# Side-chain choices in a minibinder for an archaeal Roadblock protein

The target is a Roadblock/LAMTOR2 domain-containing protein from a Thermoplasmatota archaeon.

Target sequence: MEAIALTSKNGVPIASYMEREEENESFSTLSATIFGASEVIFSGFEKKNPNLVMGDSDDTVLLIRELGTNAVLSMLGDAEHKEELIDKIDEMVSEIDILQKASEIKEVLKK

Starting binder, 75 residues: HMTPKETALAEGRRFLRDNPDLPPMARRGVENGIARVDGIPDDDPEQAAELADAIESLRLAVQFTAVFMRPVRRQ

Co-folded model of the target and the binder:
Amino acid sequence: MEAIALTSKNGVPIASYMEREEENESFSTLSATIFGASEVIFSGFEKKNPNLVMGDSDDTVLLIRELGTNAVLSMLGDAEHKEELIDKIDEMVSEIDILQKASEIKEVLKK
Amino acid sequence: HMTPKETALAEGRRFLRDNPDLPPMARRGVENGIARVDGIPDDDPEQAAELADAIESLRLAVQFTAVFMRPVRRQ
């Protein structure tokens, strides 16, 4: 896996992990922009918001998933592992959603 | 009786203390979130929306790091 990043939908990097750290801001911001453009396309055809945007080449896959209402999770990796990466990004989104819901319940139970 | 800003900072700082072995880039992500929240005053109405965004971002940074660093031994 070459890169993973969590970015707000307005393009502000939140967290990331990649060997080429100098690419972090560019990868994060462009990933959010790609997802935002797809949202506009789906909205223009009166369709539900996209869940996953994928760029696929002979050797590389880019995966961008919506995370909650305000963020995107992006991965760049080897196309040879495409299905594994799709499963991983789905699992990460699910786990982060669970952690956010648990935090919300804790706040409601607090006086 | 902690404010949302103080609560978020405490949670982020506790996460870093509880996870001393984070890879540097993962640690920096949480540290950057802490610094952003810490740098926004909680008594300025003109910055209230930015502070709320920074708090949410810090919580997400912690949650992301916890999930990413946990899954398998290969990472």
């Amino acid at each position: 896996m070459e890169a993973i990043a969590l970015t707000s939908k307005n393009g502000v990097p939140i967290a990331s992990y990649m060997e080429r750290e100098e690419e972090n801001e560019s990868f994060s911001t462009l990933s959010a922009t790609i997802f935002g453009a797809s949202e506009v396309i789906f909205s223009g055809f009166e369709k539900k918001n996209p869940n996953l945007v994928m760029g696929d080449s002979d050797d590389t896959v880019l995966l961008i998933r919506e995370l909650g209402t305000n963020a995107v999770l992006s991965m760049l990796g080897d196309a040879e592992h495409k299905e594994e990466l799709i499963d991983k990004i789905d699992e990460m989104v699910s786990e982060i959603d669970i952690l956010q819901k648990a935090s919300e319940i804790k706040e409601v139970l607090k006086k | 009786h902690m404010t949302p800003k103080e609560t978020a900072l405490a949670e982020g700082r506790r996460f870093l203390r509880d996870n001393p072995d984070l890879p540097p880039m993962a640690r920096r992500g949480v540290e950057n979130g802490i610094a952003r929240v810490d740098g926004i005053p909680d008594d300025d109405p003109e910055q209230a929306a930015e502070l709320a965004d920074a708090i949410e971002s810090l919580r997400l940074a912690v949650q992301f790091t916890a999930v990413f660093m946990r899954p398998v031994r290969r990472q």

The binder lays helix 3 across the target's strands and an adjoining helix, with L60, F64, V67 and F68 against largely nonpolar side chains. Binder helix 2 meets the target around Y17 and E21.

All structures and changes in binding here come from computation, not experiment. Each candidate makes substitutions in the reference, the best binder so far, and is compared with it.

## 1. F68H

Problem: Can histidine replace phenylalanine in helix 3?

Solution: F68H ranks worse. F68 rests against target M1, I4, Y17 and M92, whereas the candidate cannot be placed reliably. A more polar ring probably suits this greasy patch less.

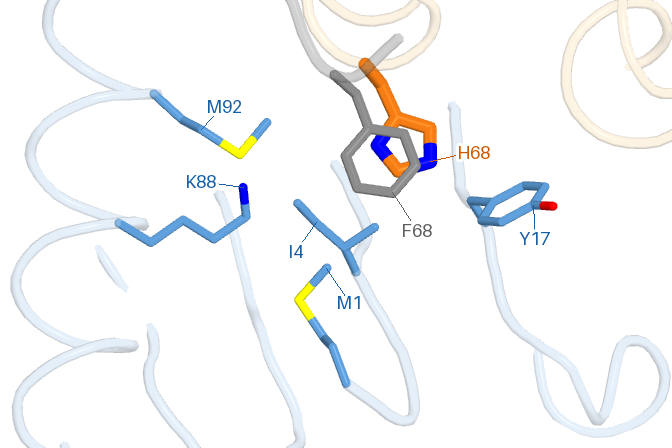
F68H near target I4, Y17 and M92, with the old side chain gray, the new orange and target residues blue. Here and below, any dashes link polar atoms that lie close in one sampled model; the text counts only contacts that most of the models share.

## 2. P23K and L60W

Problem: What follows from P23K in the loop before helix 2, with L60W in helix 3?

Solution: The pair is predicted to be harmful. P23 touches target Y17, and L60 target I14 and Q100. The candidate's placement is uncertain, and neither substitution can be blamed individually.

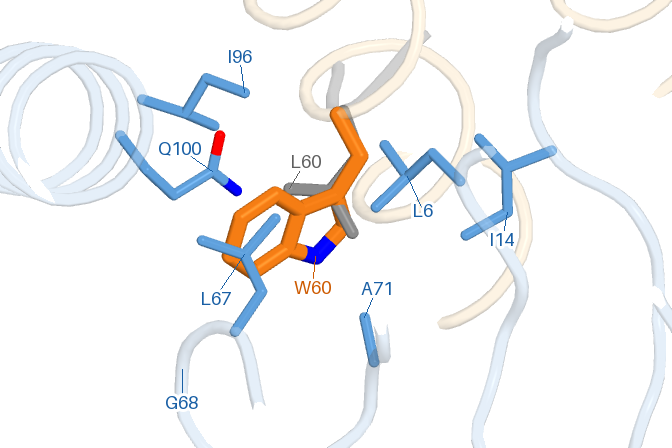
L60W near target I14, I96 and Q100.

## 3. R59Y

Problem: How does tyrosine compare with arginine at helix 3 position 59?

Solution: R59Y is inferior by the score, with no dependable pose. R59 only grazes target S103, so its contacts leave this unexplained.

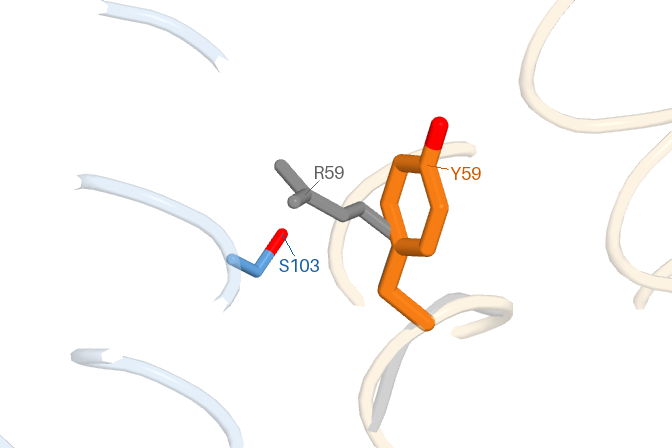
R59Y near target S103, with the candidate overlaid on the reference's pose.

## 4. L60R

Problem: What does a charge at helix 3 position 60 do?

Solution: L60R is predicted to diminish binding. Leucine lies against target I14 and Q100; with arginine, the pose is unresolved. Partly burying a charge may be costly.

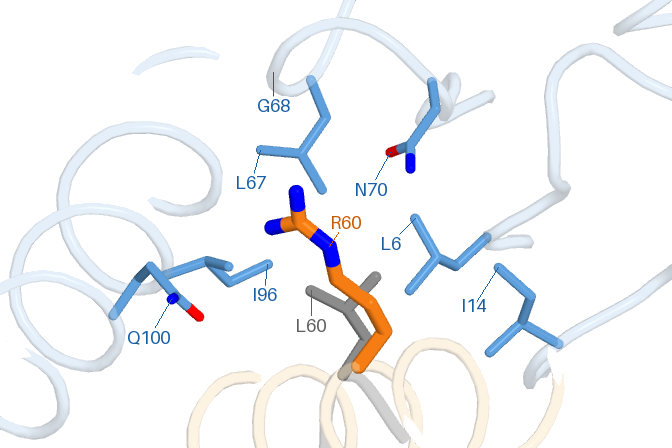
L60R near target I14, I96 and Q100.

## 5. Q63I

Problem: Does isoleucine suit helix 3 position 63?

Solution: Q63I is predicted to be harmless, but is not adopted. Isoleucine keeps glutamine's contacts with target L99 and Q100 and adds I96, while binder V67 loses target M92. These changes may cancel.

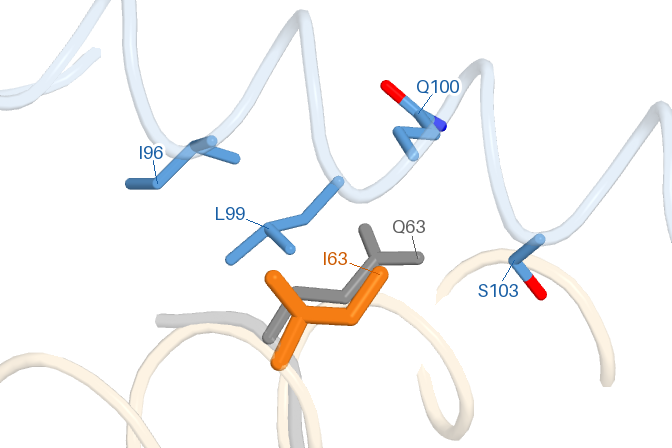
Q63I near target I96, L99 and Q100.

## 6. R28Y and F64W

Problem: How does R28Y in helix 2 fare alongside F64W in helix 3?

Solution: The candidate ranks far worse and has no trustworthy pose. R28 pairs with target E21, while F64 nestles among target I4, L6, A15, L73, M92 and I96. Tryptophan may crowd that pocket, though its effect is not isolated.

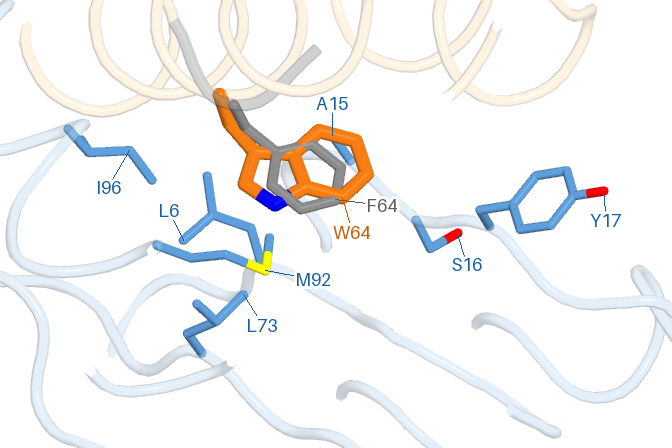
F64W among target L6, A15, L73, M92 and I96.

## 7. R28Q

Problem: What happens when helix 2 position 28 becomes neutral glutamine?

Solution: R28Q ranks about level, and the reference stays. The salt bridge to target E21 disappears with no lasting replacement, suggesting that it contributes little.

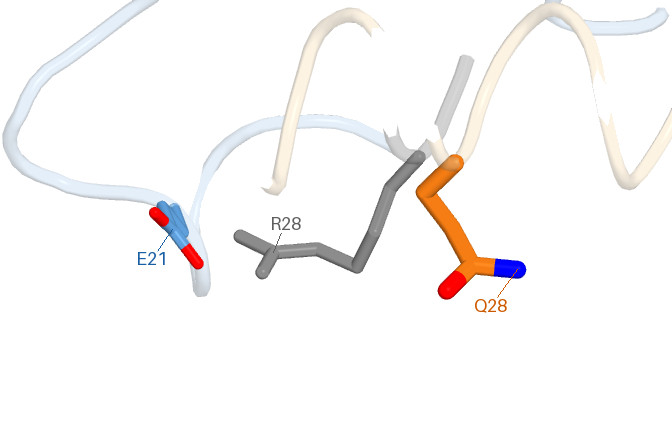
R28Q near target E21.

## 8. F64I

Problem: Can isoleucine stand in for the ring at helix 3 position 64?

Solution: F64I is predicted to diminish binding greatly. F64 fills the pocket around target L6, L73 and I96, but the candidate finds no convincing placement. Shape and volume apparently matter as well as hydrophobicity.

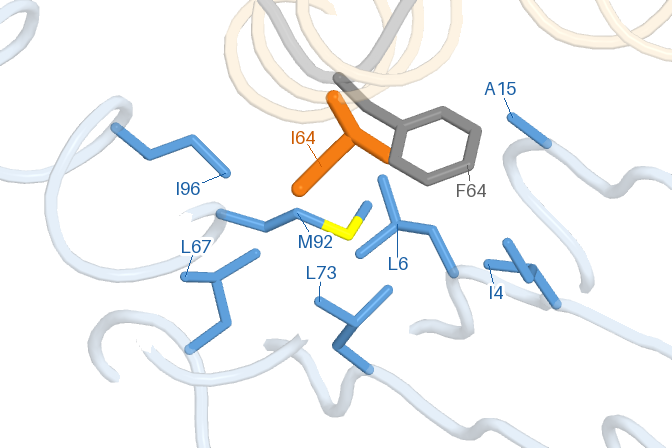
F64I among target I4, L6, L73, M92 and I96.

## 9. S57Y

Problem: What does a ring do at helix 3 position 57?

Solution: S57Y is predicted to boost binding and becomes the reference. Serine reaches only target I14; tyrosine also meets S8 and V12, plausibly covering surface that was left bare.

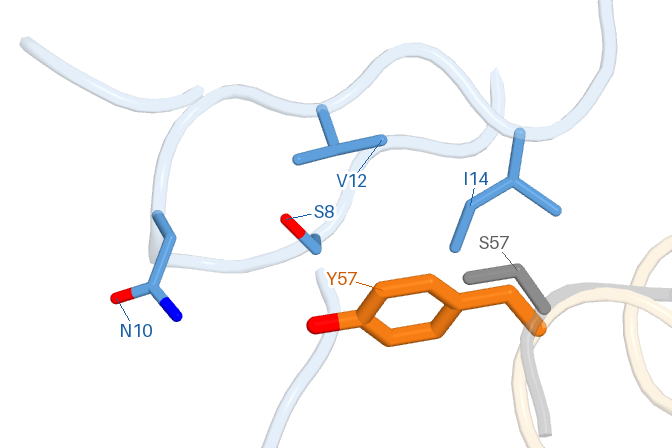
S57Y near target S8, V12 and I14.

## 10. G29A

Problem: How does an added methyl group in helix 2 fare?

Solution: G29A ranks worse. Glycine skims target I14, whereas alanine touches target A15. Space may be tight, though the contacts do not establish why.

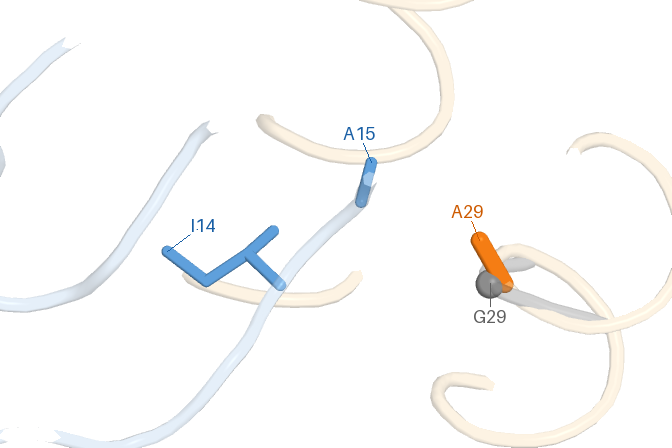
G29A beside target I14 and A15.

## 11. A61S

Problem: Does a hydroxyl at helix 3 position 61 matter?

Solution: A61S is predicted to be harmless and is left out. Alanine brushes target I14 and A15, and the similarly small serine sits against I14.

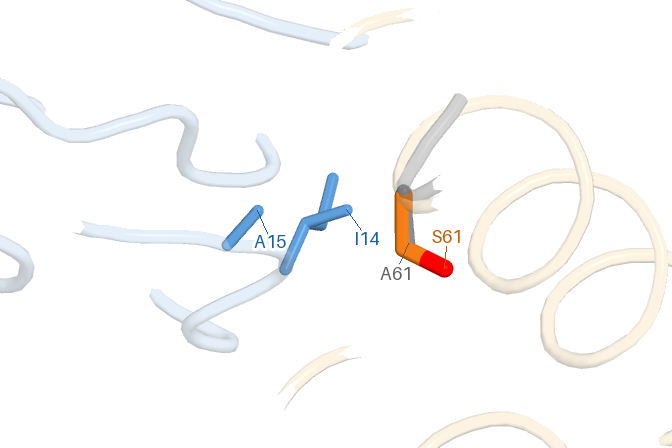
A61S beside target I14 and A15.

## 12. M25Q

Problem: How does glutamine compare with methionine in helix 2?

Solution: M25Q is superior by the score and joins S57Y in the reference. Methionine touches target S16, Y17, M18, E21 and N24. Glutamine gives up S16 and N24 but hydrogen-bonds to E21 and the M18 backbone. Its amide seems to satisfy polar groups that methionine merely covers.

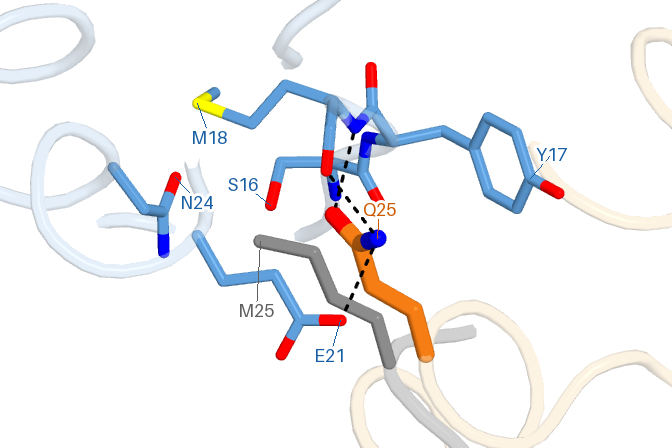
M25Q near target Y17, M18 and E21.

## 13. V72R

Problem: What does arginine do late in helix 3?

Solution: V72R makes little difference to the ranking and is not kept. Neither side chain consistently touches the target.

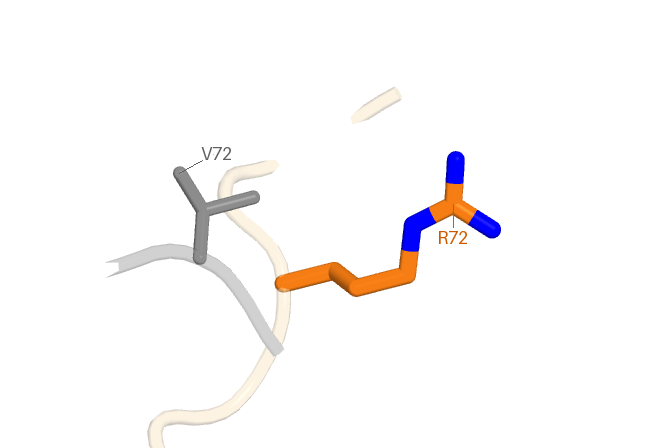
V72R, with the old binder overlaid on the new pose and no target residue near enough to draw.

## 14. F68E

Problem: Does an acid suit helix 3 position 68?

Solution: F68E is predicted to be harmful. Glutamate retains target I4 and M92 and forms a salt bridge with K88, while binder Q25 gains target S16. However, the ring's contacts with target M1 and Y17 vanish. As with histidine, polarity seems a poor trade here.

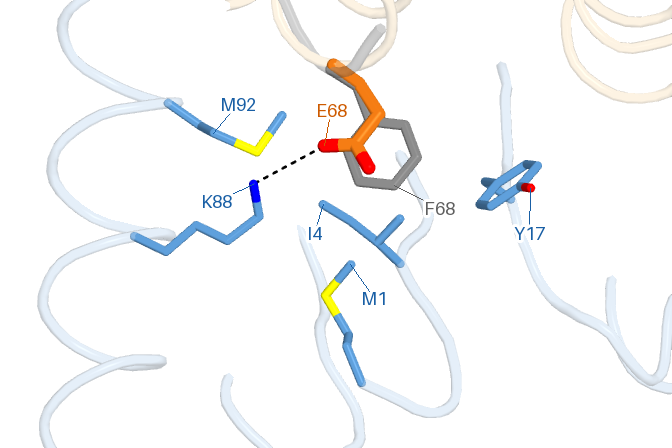
F68E near target I4, Y17, K88 and M92.

## 15. Y57W

Problem: What does a larger ring do at helix 3 position 57?

Solution: Y57W ranks far worse. Tryptophan keeps target V12 and I14 but loses S8. Binder Q25 gains target S16, and binder F64 loses target I96. The extra bulk may shift helix 3 and disturb the pocket.

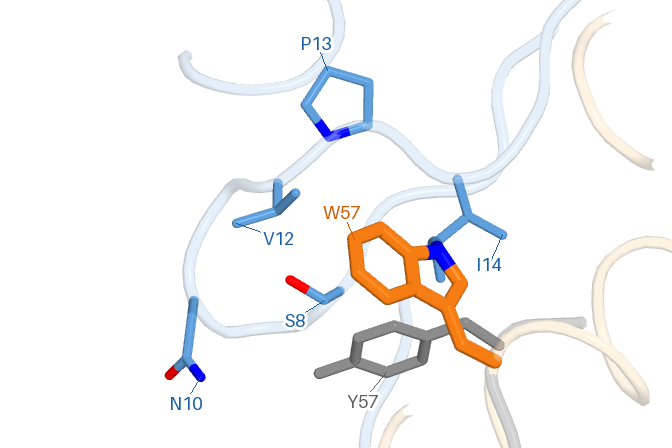
Y57W near target S8, V12 and I14.

## 16. Q63F and P71M

Problem: How do Q63F and P71M, both in helix 3, fare together?

Solution: The pair is predicted to be helpful and enters the reference. F63 adds target S103 to glutamine's L99 and Q100. M71 reaches target K88 and M92, where proline had no stable contact, although binder M69 loses target Y17. Broader packing or a more regular helix without proline could explain the gain; neither substitution is tested alone.

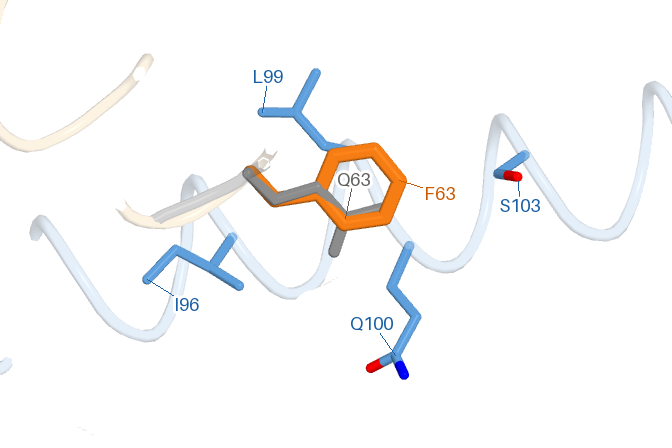
Q63F near target L99, Q100 and S103.

## 17. Q25Y

Problem: Can tyrosine replace glutamine in helix 2?

Solution: Q25Y is far inferior by the score. Tyrosine still touches target Y17 but loses the hydrogen bonds to target M18 and E21, and binder P23 parts from Y17. The rigid ring probably cannot reproduce the amide's geometry.

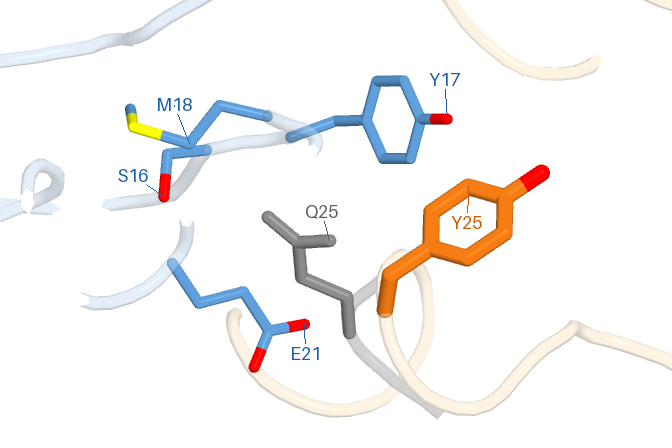
Q25Y near target Y17, M18 and E21.

## What this target wants

The best design carries M25Q, S57Y, Q63F and P71M. It ranks far better than the start, and its interface is predicted with confidence.

Final sequence: HMTPKETALAEGRRFLRDNPDLPPQARRGVENGIARVDGIPDDDPEQAAELADAIEYLRLAVFFTAVFMRMVRRQ

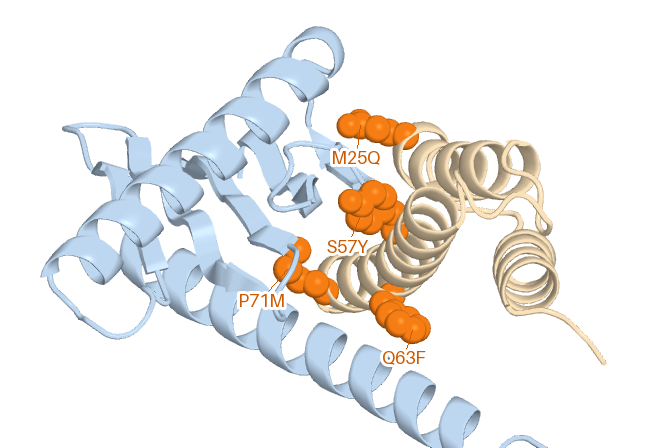
The final complex, target pale blue and binder pale orange, with side chains changed from the start as orange spheres.

The predictions favor a nonpolar face on binder helix 3: F64 in the pocket around target L6, L73, M92 and I96, L60 against target I14, and F68 against target I4 and Y17. Binder V67, never varied, lies alongside. F63 and M71, supported only as a pair, extend this face along the target's helix.

At the edges, the predictions favor binder Y57 over target S8, V12 and I14, and the binder's Q25 amide bonding to target E21 and the M18 backbone. Binder R59, R70 and R74 finally pair with target E107, E95 and E91, respectively, though these bridges are not individually tested in that design.

The computed rankings argue against isoleucine at binder position 64, histidine or glutamate at 68, arginine at 60, tryptophan at 57, tyrosine at 25 or 59, and alanine at 29. Positions 28, 61 and 72 tolerate the single substitutions tried.